Engineer: The target is a bacterial toxin, and the binder is a nanobody directed at a mostly helical site on it.

Target sequence: MPEYRLSKLARLDLIEIADYTVDTWGQKQATSYLDGLFACFGRIAQSPEMGRTCNRIRPGYRRVEHEKHVVIYRAEASGIFISRVLHQRMLPRHQIFEDV

Starting nanobody: QVQLVESGGALVQPGGSLRLSCAASGFTVSTYAIRWYRQAPGKEREWVAAINGYGGTTTYEDSVKGRFTISRDDARNTVYLQMNSLKPEDTAVYYCAAQRITLSDSNRIEFRPIHWGQGTQVTVSS

Here is the predicted structure of the unmutated complex.
Amino acid sequence: MPEYRLSKLARLDLIEIADYTVDTWGQKQATSYLDGLFACFGRIAQSPEMGRTCNRIRPGYRRVEHEKHVVIYRAEASGIFISRVLHQRMLPRHQIFEDV
Amino acid sequence: QVQLVESGGALVQPGGSLRLSCAASGFTVSTYAIRWYRQAPGKEREWVAAINGYGGTTTYEDSVKGRFTISRDDARNTVYLQMNSLKPEDTAVYYCAAQRITLSDSNRIEFRPIHWGQGTQVTVSS
């Protein structure tokens, strides 16, 4: 099965999203929203070309929008590598990305 | 053995300032989301401010934005709430709470138990 793997920064992005969602809407909503993001990662892994190219952010990467966030990823031989999960208003060109 | 101790609560006049401290022992404060709550007499406890363990991002409830600042001192394992321009409606018992959120190997967000302090009284009165 095609798989996805998360960068260190993407893991921290997800924890930060959960923290923010708990502060604002509580744990039940945070669980629901994060489960939606994980399902989105699975869909991207099955069809890595579905995202738009985002060469202005990082050459070779694509993006998929999920509600208030944008999933930034690249294809790999066995699936995808998710580099960041950023709020849709936080896509400046100078965001930090990891390859591992 | 996990413990949070709030301090710094006092009686102050409107327009005054206070700094609350939340000292942690038994865990490293920078690995937790630390939240301040307050409870006024006859009201439900409400969230005030938070600082997360990743990057130290801060968030604030609307009524305190611009007046309150949350910060963290990793060397002292302590979180602070600087409260400026205090108003009578800020009168409450203030609590700090710590919670760690983790991401499991099976890609699930897990919420560890919340650790609560005992609270410190802030009274804003003429």

Analyst: Every structure and outcome here is computed, and none is measured. Numbering runs sequentially along each chain, without an antibody scheme. Each design is built on the best design so far and compared with it.

Engineer: What does Leu103→Glu do in the binder's CDR3?

Analyst: Leu103 rests against target Arg11, Leu14 and Phe38. The predicted effect is strongly negative. Glutamate forms a salt bridge with Arg11 but leaves the other two, suggesting that a charge pair cannot replace this hydrophobic packing.

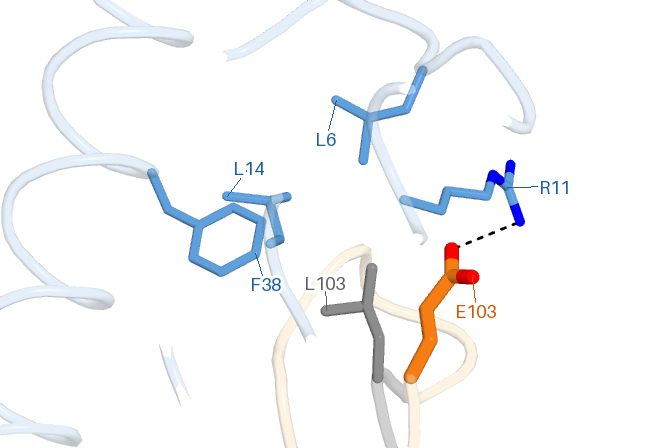
Leu103→Glu is shown with the old side chain gray, the new one orange, and target Leu6, Arg11, Leu14 and Phe38 blue. Each close-up shows one of several predicted models, with close polar atoms joined by dashes; the description keeps to bonds found in a majority of the models.

Engineer: And Gly53→Ala, in CDR2?

Analyst: Gly53 has no consistent target contact. The mutation is predicted to be neutral. The added methyl only grazes target Asp19, probably too lightly to matter.

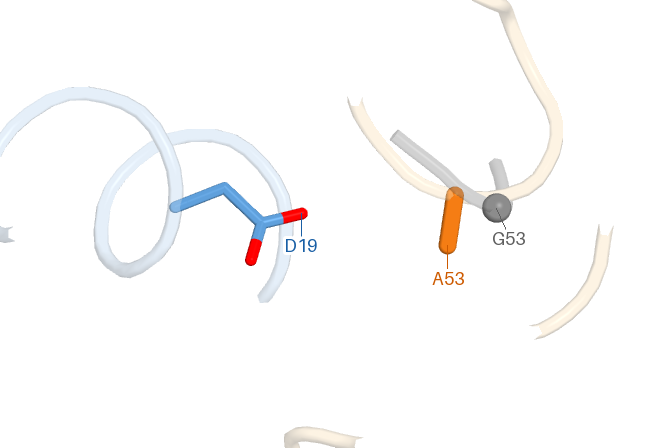
Gly53→Ala appears beside target Asp19.

Engineer: What about Phe111→Leu, in CDR3?

Analyst: The ring lies against target Val22, Gln27 and Ala30. Replacing it is expected to reduce affinity. Leucine keeps the first two contacts but misses Ala30, so it may be too small to cover this surface.

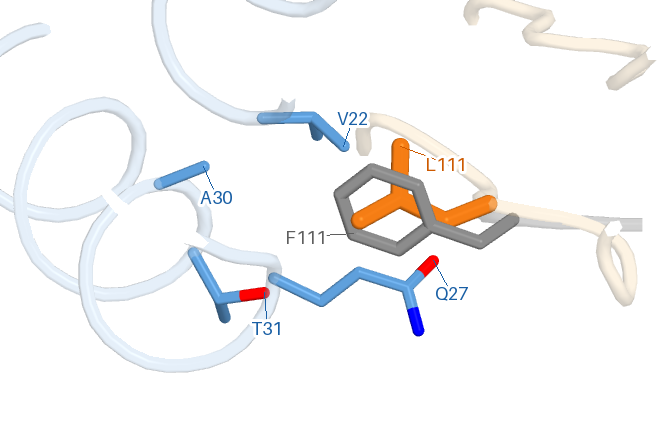
Phe111→Leu is drawn with target Val22, Gln27, Ala30 and Thr31.

Engineer: How does Gly55→Tyr fare in CDR2?

Analyst: Gly55 makes no lasting contact with the toxin. This design is predicted to bind more tightly and becomes the best design so far. Tyrosine packs against target Leu12 and Glu16 and hydrogen-bonds to Asp13, likely helping by extending the interface.

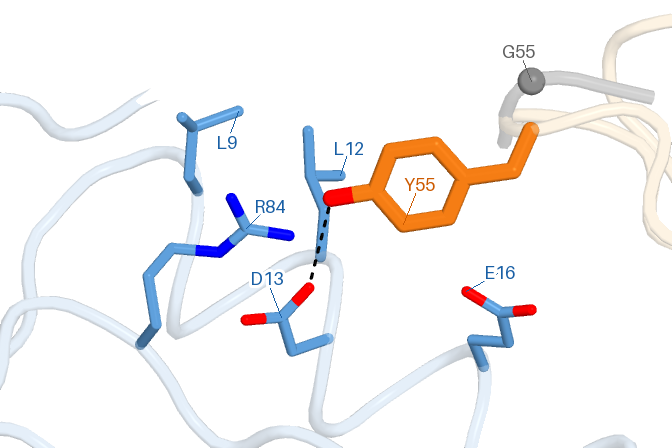
Gly55→Tyr is shown with target Leu9, Leu12, Asp13, Glu16 and Arg84.

Engineer: What happens with Leu103→Gln?

Analyst: Leu103 now touches target Arg11, Leu14, Ile15 and Phe38, with a backbone hydrogen bond to Arg11. The mutation is expected to hurt. Glutamine retains only the packing against Arg11, and its polar amide seems poorly suited to the nonpolar patch.

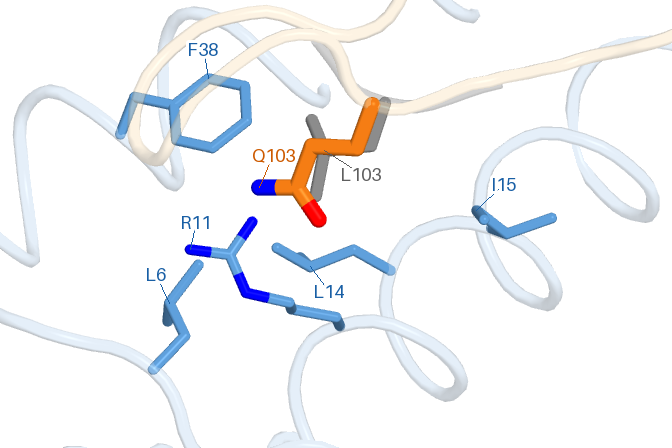
Leu103→Gln appears with target Leu6, Arg11, Leu14, Ile15 and Phe38.

Engineer: And Leu103→Phe?

Analyst: Starting from those same leucine contacts, the predicted effect is neutral. Phenylalanine meets target Leu6, Arg11, Leu14 and Ile15, though not Phe38, and nearby binder contacts shift. Another large hydrophobic residue apparently serves about as well. Leucine stays.

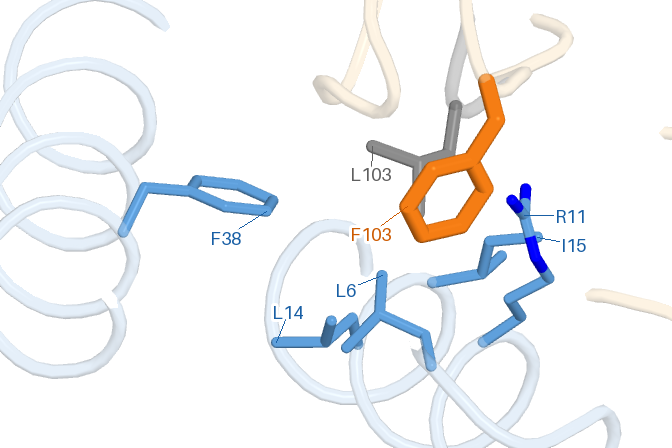
Leu103→Phe is drawn with target Leu6, Arg11, Leu14, Ile15 and Phe38.

Engineer: What about Tyr55→Arg + Phe111→Ser?

Analyst: Tyr55 contacts target Leu12, Asp13 and Glu16, while Phe111 covers target Val22, Gln27 and Ala30. The pair is predicted to be highly deleterious. Arginine forms salt bridges with Asp13 and Glu16 but approaches the target's like-charged Arg84. Serine only hydrogen-bonds to Gln27. Lost aromatic packing is a plausible cause, but this design cannot separate the two mutations.

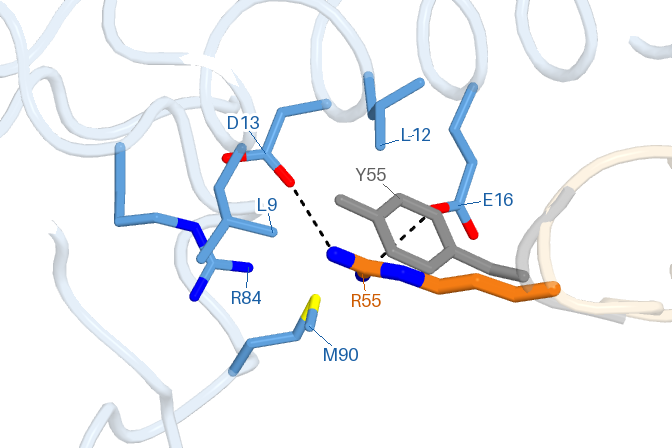
Tyr55→Arg is shown with target Leu9, Leu12, Asp13, Glu16, Arg84 and Met90.

Engineer: What does Asn107→Pro do in CDR3?

Analyst: Asn107 hydrogen-bonds to target Tyr4 and touches Phe38. The mutation is expected to enhance affinity and is carried forward. Proline packs against both aromatic rings, which may suit them better than an amide does. It may also stiffen the loop.

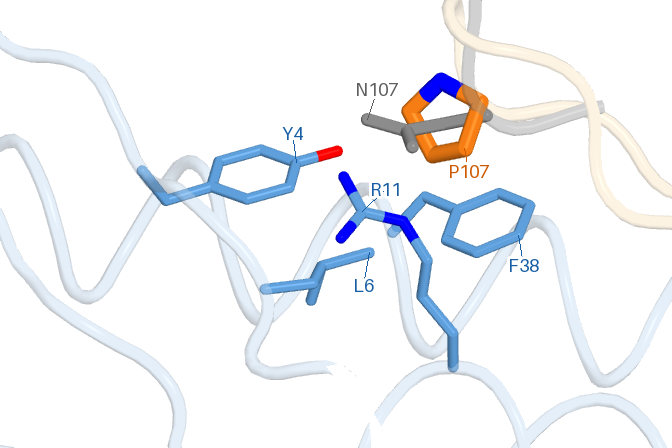
Asn107→Pro appears with target Tyr4, Leu6, Arg11 and Phe38.

Engineer: And Tyr55→Arg alone?

Analyst: Tyr55 still contacts target Leu12, Asp13 and Glu16. Predicted binding is about unchanged, so tyrosine stays. Arginine touches Leu12 and pairs with both acids, perhaps offset by repulsion from target Arg84. This points to Phe111→Ser as the earlier pair's problem, although the background differs.

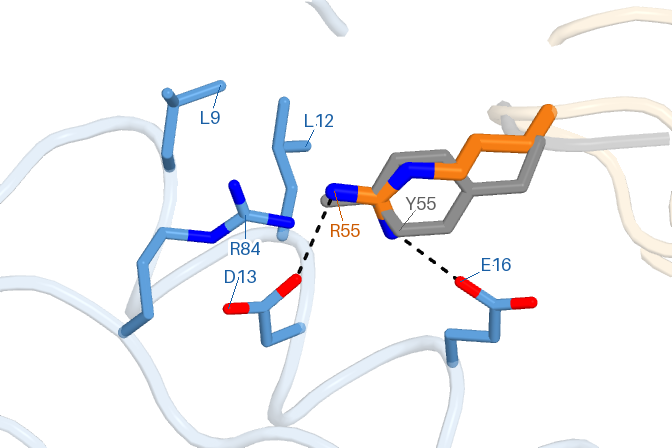
Tyr55→Arg is drawn with target Leu9, Leu12, Asp13, Glu16 and Arg84.

Engineer: How about Asn52→Thr + Arg112→Gly?

Analyst: Asn52, in CDR2, touches target Glu16 and hydrogen-bonds to Asp19. Arg112, in CDR3, has no regular target partner. The predicted effect is positive, and both mutations are kept. Threonine packs against both acids and hydrogen-bonds to Glu16, binder Ile101 gains contact with target Ile15, and the glycine stays unengaged. A closer fit or an altered loop could be responsible, so neither mutation gets sole credit.

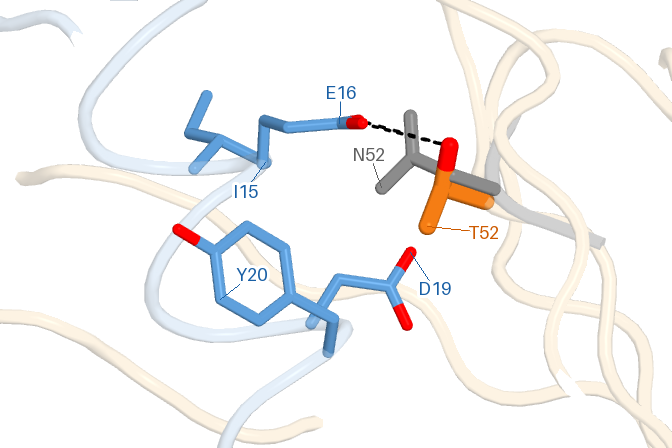
Asn52→Thr is shown with target Ile15, Glu16, Asp19 and Tyr20.

Engineer: What comes of Tyr54→Ile, in CDR2?

Analyst: Tyr54 leans on target Leu12. The mutation is expected neither to help nor to hurt. Isoleucine reaches both Leu12 and Ile15, suggesting that nonpolar contact suffices here without a ring.

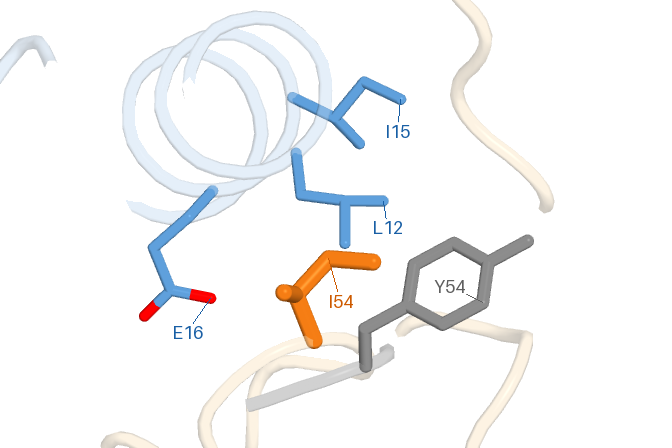
Tyr54→Ile appears with target Leu12, Ile15 and Glu16.

Engineer: And Arg35→Lys, in CDR1?

Analyst: Arg35 forms salt bridges with target Asp19 and Asp23. The swap is predicted to be neutral. Lysine pairs only with Asp23, so one salt bridge may be enough.

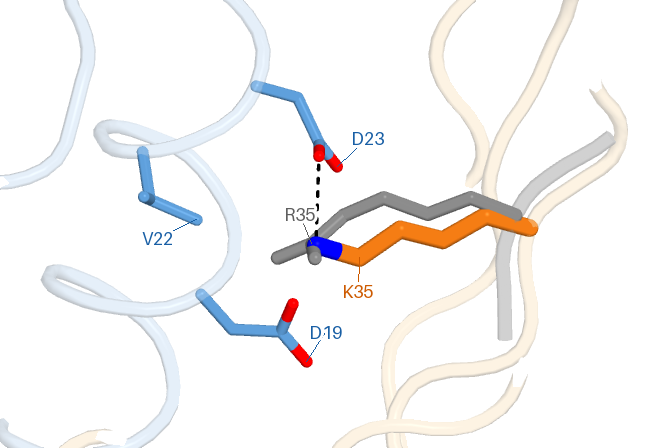
Arg35→Lys is drawn with target Asp19, Val22 and Asp23.

Engineer: What does Tyr55→Arg do in the present background?

Analyst: Tyr55 lies against target Leu12, Asp13 and Glu16, hydrogen-bonding to Asp13. Expected affinity is about the same. Arginine forms a salt bridge with Asp13 and contacts target Glu16, Met90 and Gln95, but again sits near Arg84. The gains and losses seem to cancel.

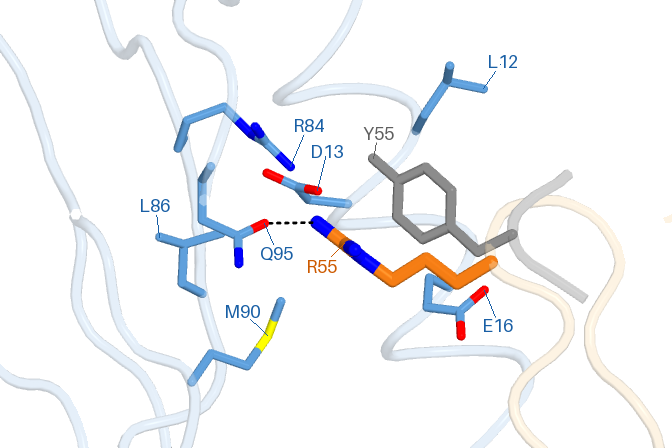
Tyr55→Arg is shown with target residues including Asp13, Glu16, Arg84, Met90 and Gln95.

Engineer: What about Ala50→Ser + Ile101→Asn?

Analyst: Ala50, in CDR2, brushes target Asp23, and Ile101, in CDR3, covers target Ile15, Ala18 and Asp19. Together their predicted effect is neutral, and neither mutation is kept. Serine hydrogen-bonds to Asp23 and asparagine to Asp19, while binder Arg35 loses its salt bridge to Asp19. The new hydrogen bonds may compensate for the lost contacts.

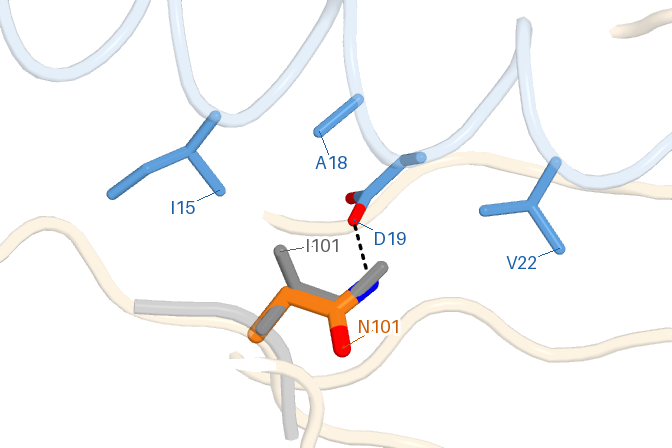
Ile101→Asn appears with target Ile15, Ala18, Asp19 and Val22.

Engineer: How does Pro107→Gly fare?

Analyst: Pro107 sits against target Tyr4 and Phe38. This design is predicted to bind more weakly. Glycine scarcely reaches Phe38, and probably gives up both packing and loop rigidity.

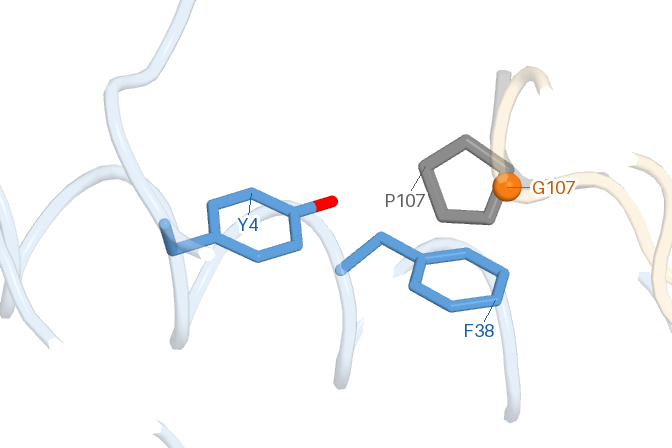
Pro107→Gly is drawn with target Tyr4 and Phe38.

Engineer: And Gly53→His?

Analyst: Gly53 now makes a backbone hydrogen bond to target Asp19. Little change in affinity is predicted, so glycine stays. Histidine keeps that bond, adds another, and packs against target Ile15 and Asp19. The contacts do not explain why this brings no gain.

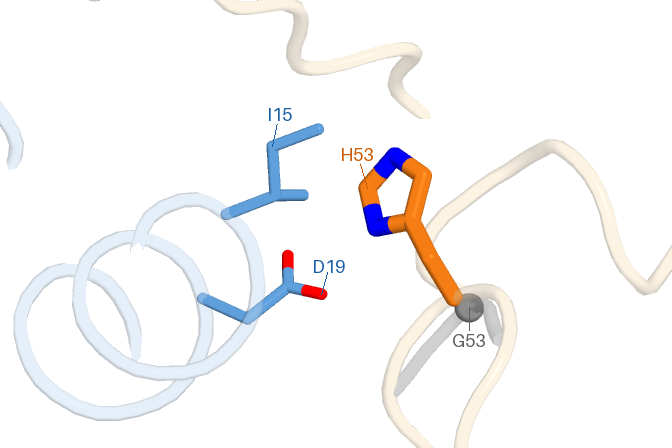
Gly53→His is shown with target Ile15 and Asp19.

Engineer: What happens with Thr57→Val + Leu103→Pro?

Analyst: Thr57, in CDR2, hydrogen-bonds to target Glu16, and Leu103 contacts target Arg11, Leu14, Ile15 and Phe38. The pair is expected to reduce affinity sharply. Valine only skims Glu16, and proline hardly meets Ile15. Vacating the hydrophobic patch is a likely cause, though the lost hydrogen bond may contribute.

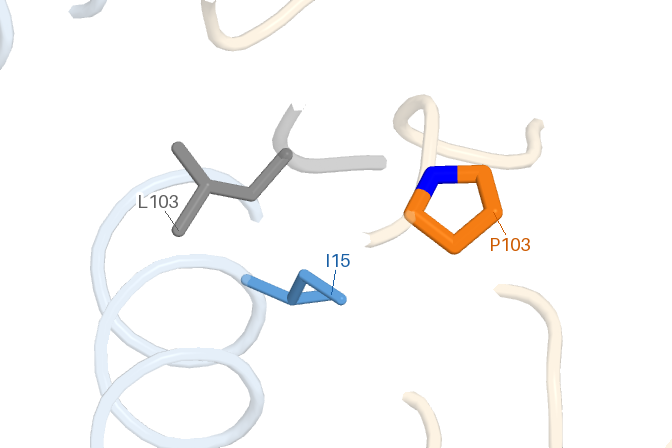
Leu103→Pro appears beside target Ile15, with the old binder overlaid on the new pose.

Engineer: And Leu103→Asp?

Analyst: Leucine has the same four partners, and this design is predicted to bind far more weakly. Aspartate keeps only target Arg11, forming a salt bridge. As with glutamate, that appears to be a poor trade for nonpolar packing.

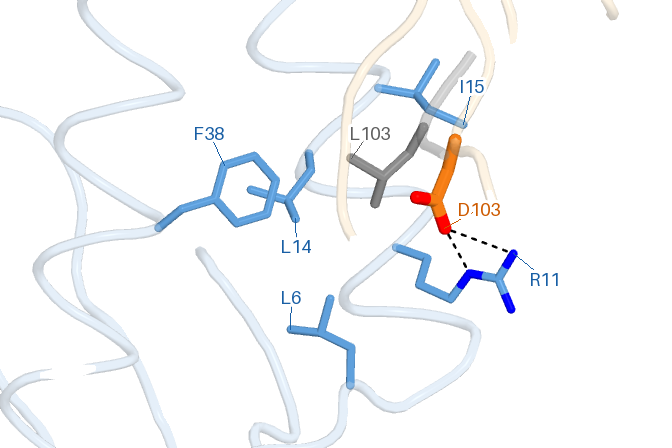
Leu103→Asp is drawn with target Leu6, Arg11, Leu14, Ile15 and Phe38.

Engineer: Which design is best overall?

Analyst: The one carrying Asn52→Thr + Gly55→Tyr + Asn107→Pro + Arg112→Gly. It is predicted to bind far more tightly than the start, and its interface is modelled with confidence.

Its sequence is: QVQLVESGGALVQPGGSLRLSCAASGFTVSTYAIRWYRQAPGKEREWVAAITGYYGTTTYEDSVKGRFTISRDDARNTVYLQMNSLKPEDTAVYYCAAQRITLSDSPRIEFGPIHWGQGTQVTVSS

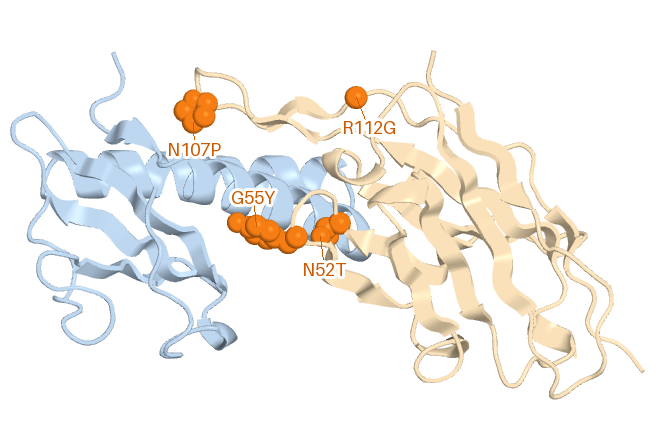
The whole complex is shown with the target pale blue, the binder pale orange, and side chains that differ from the start as orange spheres.

Engineer: So what does this target want from a binder?

Analyst: The predictions favor nonpolar packing from CDR3. That means leucine or phenylalanine at 103 against the target patch around Leu14 and Ile15, proline at 107 against target Tyr4 and Phe38, and phenylalanine at 111 across target Val22, Gln27 and Ala30. Binder Ile101 and Ile109 add packing around target Ala18.

Along the target's acidic Asp13, Glu16, Asp19 and Asp23, they favor hydrogen-bonding or positive partners: tyrosine or arginine at binder position 55, arginine or lysine at 35, and threonine at 52, judged only alongside glycine at 112. Binder positions 53 and 54 tolerate the substitutions tried.

The predictions argue against polar and especially acidic residues at 103, smaller side chains at 111, and glycine at 55 or 107. Proline at 103 is also suspect, though it appears only in a pair.